Minibinder substitutions against nucleoside-diphosphate kinase

Target, nucleoside-diphosphate kinase: MLERTFVMVKPDGVQRGLVGEIISRFEKVGLKMVGMKLLHASEKQANDHYVLTDEWVEKVGNNTRDSLTKKGIECKETNEEIAKGIHDGLKSYLRENPVVAIVFEGFHAIDIGRKIVGPTESRTAPVGTIRGDYSLDSYDLSTDLKRAVRNVIHASGDKADAEKEIALWFGGEDIYDYEKHDWTVMVKHKK

Starting design, a 64-residue minibinder: SPLYETIYAFLNPENQKEFEELAKEHGIGDDDDDDDEEIFEIVKAFGLDGDDDRISALMAWLKR

Backbone model:
Amino acid sequence: MLERTFVMVKPDGVQRGLVGEIISRFEKVGLKMVGMKLLHASEKQANDHYVLTDEWVEKVGNNTRDSLTKKGIECKETNEEIAKGIHDGLKSYLRENPVVAIVFEGFHAIDIGRKIVGPTESRTAPVGTIRGDYSLDSYDLSTDLKRAVRNVIHASGDKADAEKEIALWFGGEDIYDYEKHDWTVMVKHKK
Amino acid sequence: SPLYETIYAFLNPENQKEFEELAKEHGIGDDDDDDDEEIFEIVKAFGLDGDDDRISALMAWLKR
Repeated sequence: MLERTFVMVKPDGVQRGLVGEIISRFEKVGLKMVGMKLLHASEKQANDHYVLTDEWVEKVGNNTRDSLTKKGIECKETNEEIAKGIHDGLKSYLRENPVVAIVFEGFHAIDIGRKIVGPTESRTAPVGTIRGDYSLDSYDLSTDLKRAVRNVIHASGDKADAEKEIALWFGGEDIYDYEKHDWTVMVKHKK
Repeated sequence: SPLYETIYAFLNPENQKEFEELAKEHGIGDDDDDDDEEIFEIVKAFGLDGDDDRISALMAWLKR
């Protein structure tokens, strides 16, 4: 019920000066900030944030070969080379500028965080979401520019991801407990 | 379909469930290779939060 989620202002969000606006949106819905860092992602943090599994490496390679075969094109890359190329691009994005890593705590924090952020494609994201209000990228544009979307912010997708991401970016000494007054009003018992 | 399975393997459990539901609504099954274009359109149309960097990187890779 009460849970924590990981939120990260991505390098483009930091460079564009959107950090304060982003924090405001999370706090105004009643989520409590319990940790925050401005940092350059380390090689290990970038590597571990974008986990590569052996299963995924195999599937992406097989899919690439199948797609190229349907076009009459021989795939010259190994599964590992394909996965490394994708992974290197993701790490390069995450490390291009500082990020702001944040832990928010609250009821439904993971679902609310995802709702505030909006869907992956900013061009079609609803007005009122961070991505809909402050970003314009699209799958078409990112494909043309041969890179992942640049969409300002990350929020953990589920509980397992939140736990892993919090542990990757924060130590126990970086997380604080304190009373958030909003909850005395917002989360009231029946008298 | 290898594309379906590749996308599915990237997704967290909540997004996997959502992707399965959307695929069923569009008549996309486990054994239909002809649906690749429709699978791409499902990914584009629906937000799969928490997985977006990896999925959009994969999309850009496959369209090269």

The site combined nonpolar and charged patches. Binder helix 1 lay against target W56, K59, V60 and N63, and an acidic binder loop faced target R114 and R131. Helix 4 reached target K10 and Y50, the nonpolar I82, I86 and L90, and the stretch from Y139 to V149. All structures and binding effects here were computed, and none was tested experimentally. Each step was compared with the template, the best design up to that point.

Step 1. The S56Q/A60W variant was predicted to bind worse and was set aside. In helix 4, S56 had fitted against target Y139, A148 and V149, hydrogen-bonding to the V149 backbone, while A60 touched target R147. The variant could not be placed reliably, perhaps because the larger side chains crowded this face.

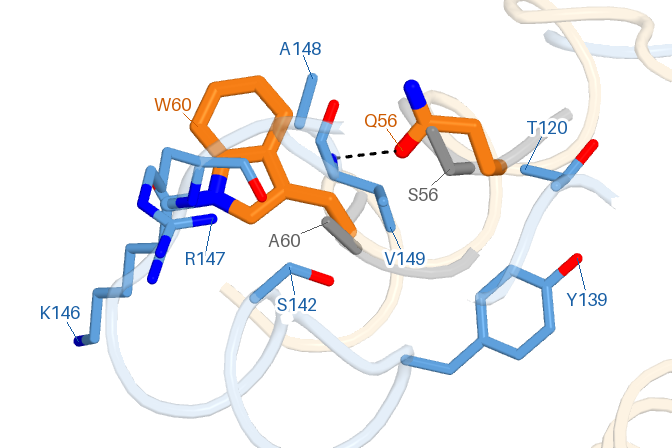
S56Q/A60W near target Y139 and R147 to V149, with old side chains gray, new ones orange and target residues blue. Dashes in these pictures mark polar contacts in a single prediction; the text follows the consensus of the predictions, so the two can differ.

Step 2. The I7V/A9I/G50P variant was a keeper, with far better predicted binding, and became the template. The pose shifted. In helix 1, A9 had touched target K59, whereas I9 packed against target V60, N63, T64 and S67 and made a backbone hydrogen bond to N63. Loop residue 50 went from glancing contacts to a backbone hydrogen bond with target T120, and position 7 stayed off the interface. Binder E5 gained target S67 and K71, while L3 and T6 lost contacts. Fuller packing and a stiffer loop may both have helped.

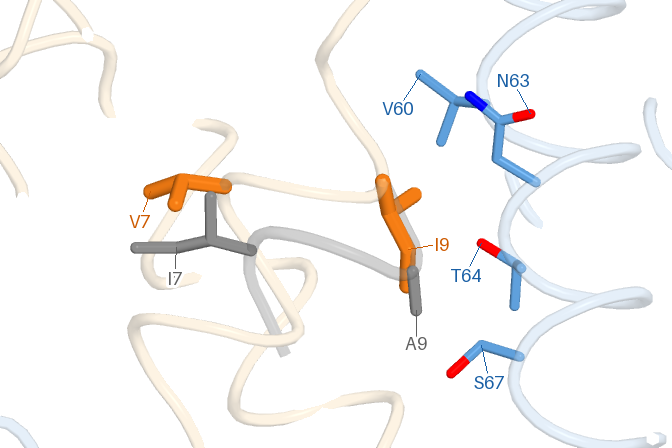
A9I and I7V near target V60, N63, T64 and S67, with the old binder laid onto the new pose.

Step 3. With D51Q/A60Q, predicted affinity fell far below the template's. Loop residue D51 had formed a salt bridge with target R131 and a hydrogen bond with T120. Neutral glutamine lost both, bonding instead to the target backbone at R114 and G118. Q60 lost target T143, and other helix 4 contacts went too. Lost charge and added bulk were both plausible causes.

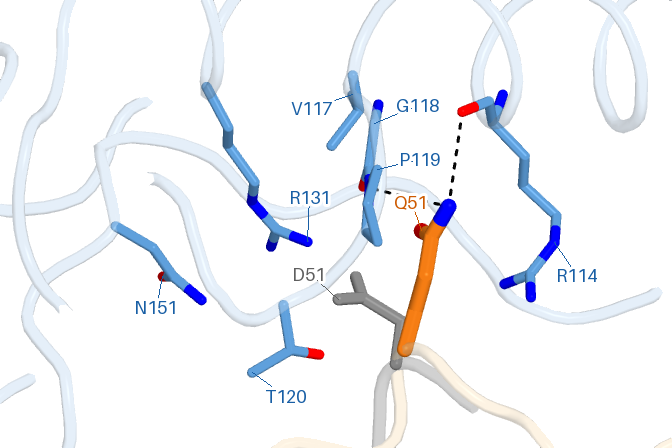
D51Q near target R114, G118, T120 and R131.

Step 4. The P50N/M59L/W61K variant was expected to bind far worse and had no dependable pose. P50 had bonded to target T120. In helix 4, M59 had rested on target Y139 and T143, and W61 on target T64, E77 and I82. Lysine might have paired with E77, but probably could not replace the broad tryptophan ring. The three effects could not be separated.

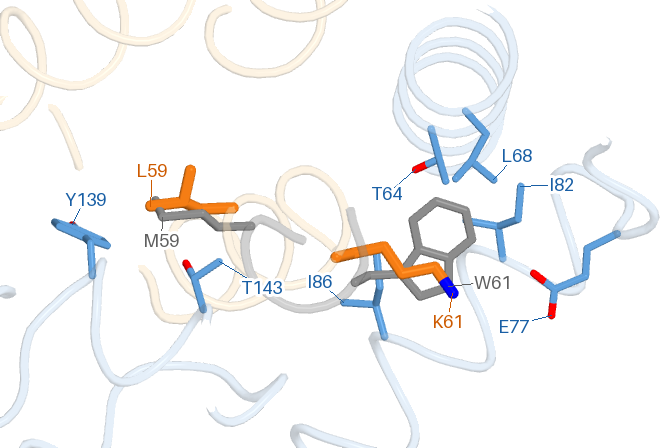
W61K and M59L near target T64, E77, I82, Y139 and T143.

Step 5. The F40L/D49Q/L58V variant was dropped, as its modeled binding was far weaker. In helix 3, L40 lost the contact that phenylalanine had made with target Y139. Loop residue Q49 escaped the like charge of target D161 and hydrogen-bonded to D158, but gave up the R114 salt bridge, possibly a poor trade. In helix 4, V58 kept target I86 and added W56.

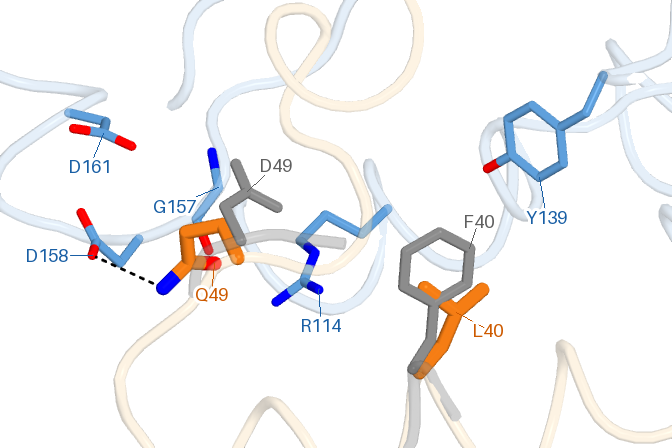
D49Q and F40L near target R114, Y139, D158 and D161.

Step 6. I9L/F10H/S56Y sharply lowered the predicted affinity and left the binder's placement uncertain. I9 had packed around target N63, and its helix 1 neighbor F10 against target W56. As in step 1, a larger residue replaced S56, so crowding near target V149 was a reasonable suspicion, though the helix 1 changes could also have mattered.

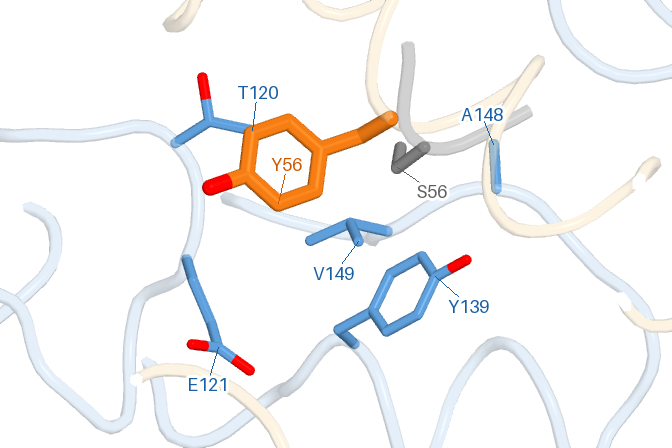
S56Y near target Y139, A148 and V149.

Step 7. The N12E/F40L variant was predicted to bind better and became the template. In the loop after helix 1, N12 had hydrogen-bonded to target K59. Glutamate packed against that lysine and formed a salt bridge, the likelier source of the gain, since L40 only grazed target Y139. This also suggested that F40L was not the main problem in step 5.

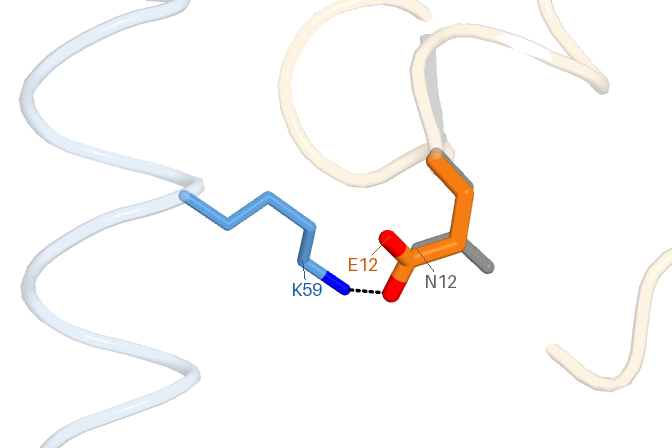
N12E beside target K59.

Step 8. The F10R/E12A/D49Q variant was rejected, with far worse predicted binding and no reliable pose. It removed the acids that had paired with target K59 and R114, and replaced the ring against target W56 with a positive charge near K59. Together these probably spoiled the charge match.

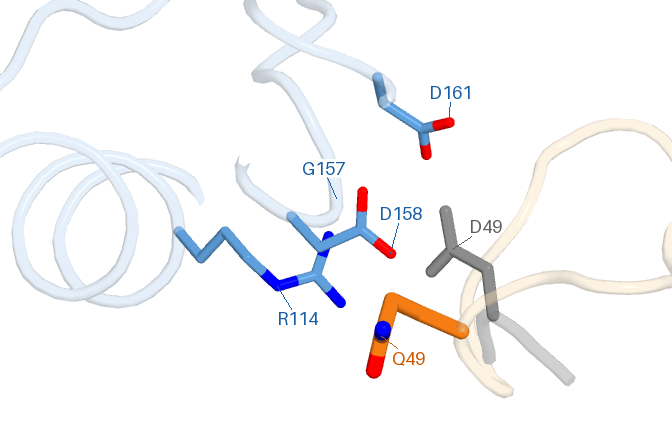
D49Q near target R114, G157, D158 and D161.

Step 9. For P2A/E12N/M59A, computed affinity was far below the template's. N12 only brushed target K59, without a salt bridge, while A59 lost target Y139 and hardly reached T143. Position 2, in helix 1, had no stable contact either way, so the lost charge pair and lost packing were the likelier causes.

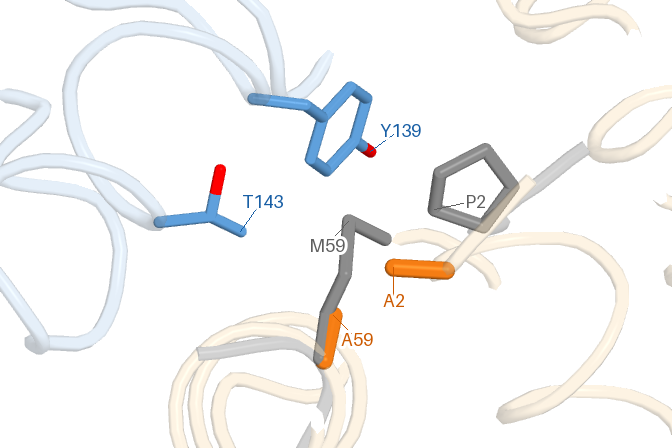
M59A and P2A, with target Y139 and T143.

Step 10. The L11I/E12G/L40H variant was expected to bind worse and was not kept. In the loop, I11 lost leucine's backbone hydrogen bond to target N63, and G12 lost the salt bridge to target K59. Binder I9 and F10 also shed contacts. H40 gained packing and a hydrogen bond with target Y139, apparently too little to compensate.

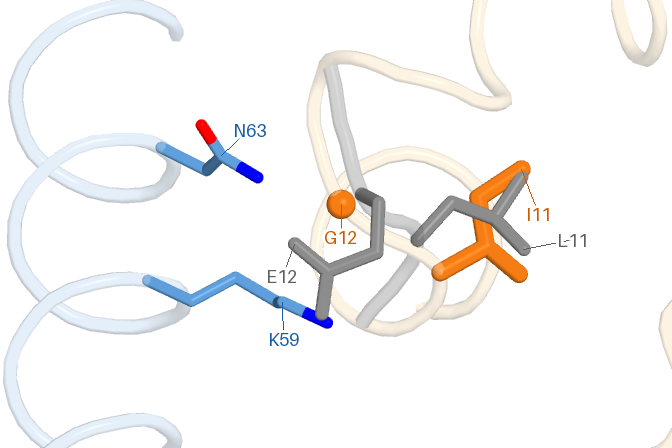
E12G and L11I near target K59 and N63.

Step 11. The F10V/D53E/A60L variant was discarded, its predicted binding being far worse. V10 no longer reached target W56. At the start of helix 4, E53 kept aspartate's salt bridge to target K10 and hydrogen bond to Y50, but lost L90. L60 lost target T143, and binder R54 lost target V51 and L90. The longer side chains may have unseated helix 4.

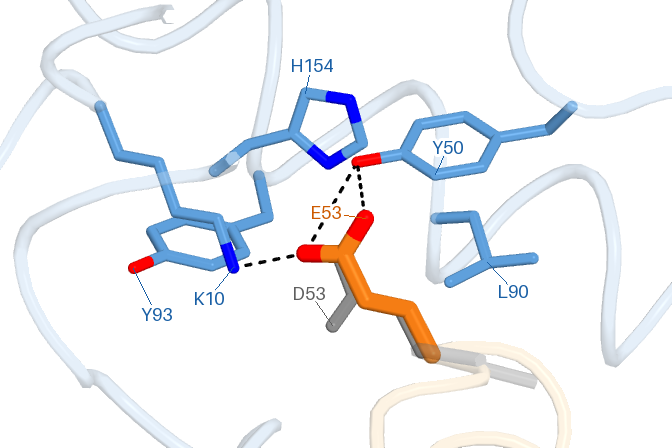
D53E near target K10, Y50 and L90.

Step 12. N15D/D30P/L48I raised the predicted affinity, and this variant became the template. Position 15 lay in helix 2 and the other two in loops. None held a steady target contact before or after, so the contacts did not explain the gain.

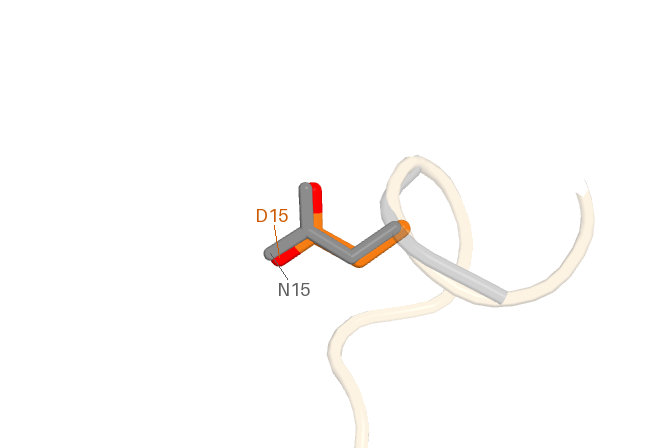
N15D, with no target residue close enough to be drawn.

Step 13. The F10M/G29S variant was predicted to bind about equally, so the template stayed. M10 lost the packing on target W56 but kept the backbone hydrogen bond to K59, and loop residue 29 remained off the interface. The ring at position 10 therefore seemed dispensable, making its loss a weaker explanation for step 11.

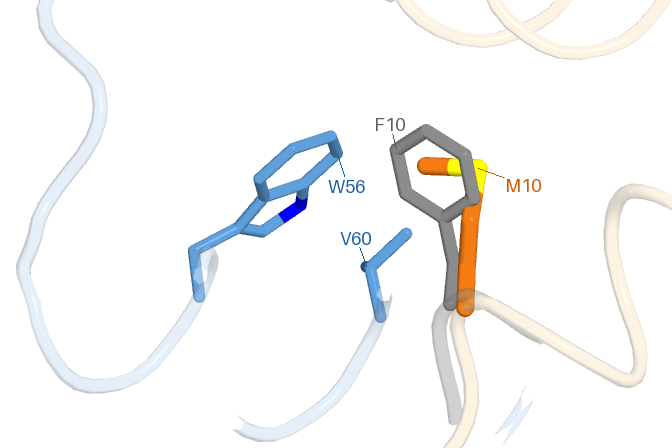
F10M near target W56 and V60.

Step 14. The A57G/L58A variant was dropped for far weaker modeled binding. A57 had packed on target L90, which glycine only skimmed, while A58 still touched target I86. Contacts with target S67 were also lost, across in helix 1. Both substitutions removed nonpolar surface, and glycine may have loosened helix 4.

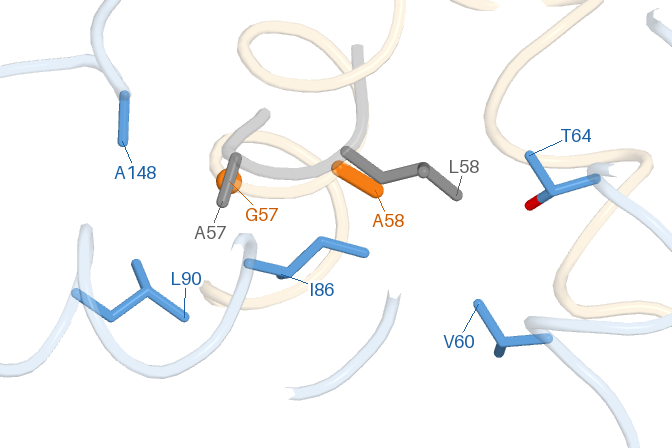
A57G and L58A near target I86, L90 and A148.

Step 15. With E5M/I28V/M59A, predicted affinity was lower than the template's. In helix 1, M5 traded a hydrogen bond to target S67 and a salt bridge to K71 for packing on both and on L68. A59 again lost target Y139 and most contact with T143. Loop residue 28 made no lasting contact in either form.

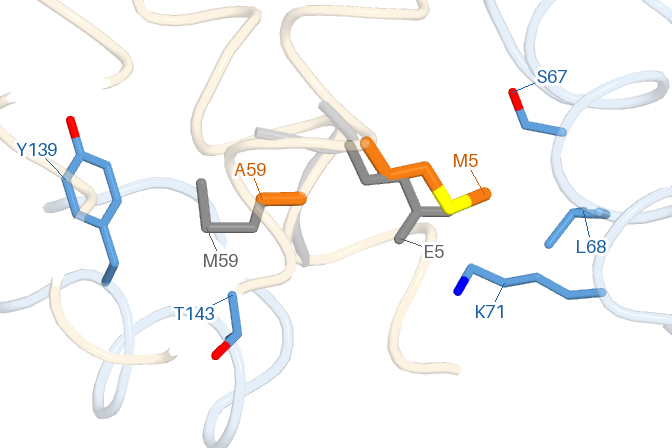
E5M and M59A near target S67, L68, K71, Y139 and T143.

Step 16. The E5M/I28V/A45E variant was expected to bind about equally and did not replace the template. M5 packed as in step 15, apparently making up for glutamate's polar bonds, and neither V28 nor E45 in helix 3 engaged the target. Unless A45E had a hidden benefit, this pointed to M59A as the cost in step 15.

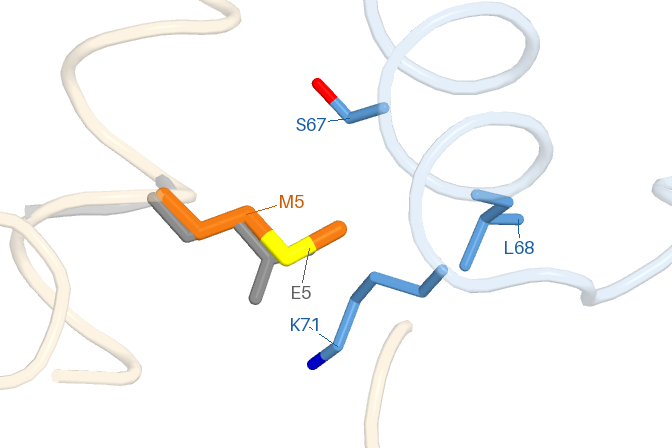
E5M near target S67, L68 and K71.

Step 17. The A57G/L62M variant was rejected, with far worse predicted binding. Near the end of helix 4, M62 packed on target L68, which leucine had only grazed. However, G57 lost target L90, and binder A60 lost target T143. A57G was the shared suspect with step 14, although it was never tried alone.

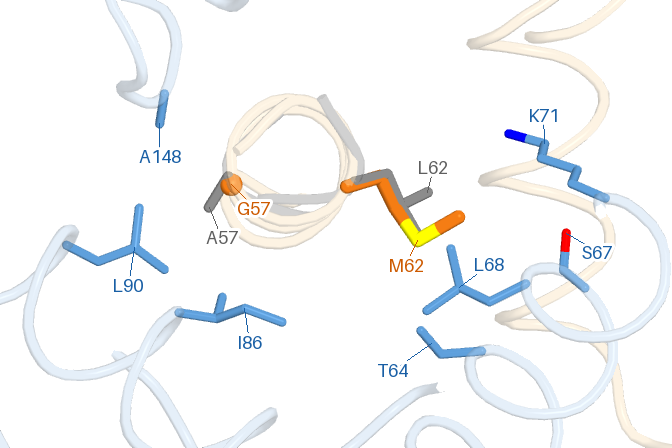
L62M and A57G near target L68, I86, L90 and A148.

The best design came from step 12 and carried I7V/A9I/G50P, N12E/F40L and N15D/D30P/L48I. It had a confidently modeled interface and was predicted to bind far better than the start.

Final design: SPLYETVYIFLEPEDQKEFEELAKEHGIGPDDDDDDEEILEIVKAFGIDPDDDRISALMAWLKR

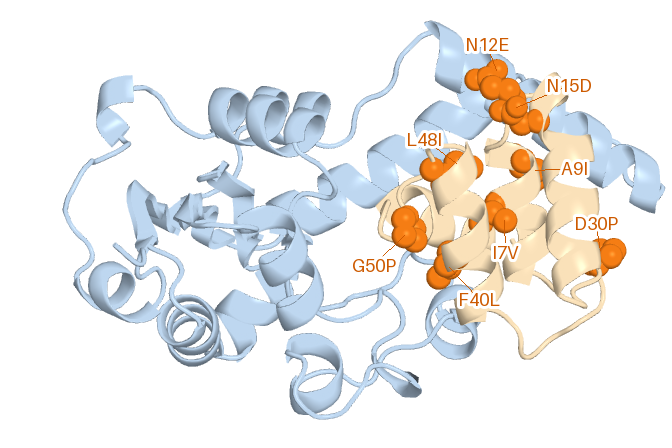
The whole final complex, with the target pale blue, the binder pale orange and side chains that differ from the start as orange spheres.

The predictions favored a closely fitted helix 4, although substitutions always came in groups and individual preferences remained inferences. On that helix, they favored small S56 and A60 against the target's Y139 to V149 stretch, A57 on target L90, and substantial nonpolar side chains at L58, M59 and W61, facing target I86, Y139 and I82 respectively. Elsewhere they favored I9 against target V60 to S67, P50 beside target T120, and acids opposite the target's basic residues: binder E12 with K59, D49 with R114, D51 with R131 and D53 with K10. Positions 5 and 10 appeared to tolerate methionine. The changes to avoid, by these predictions, were enlarging binder positions 53, 56 or 60, putting glycine at 57, trimming 58 or 59, putting lysine at 61, and neutralizing the acids at 12, 49 or 51.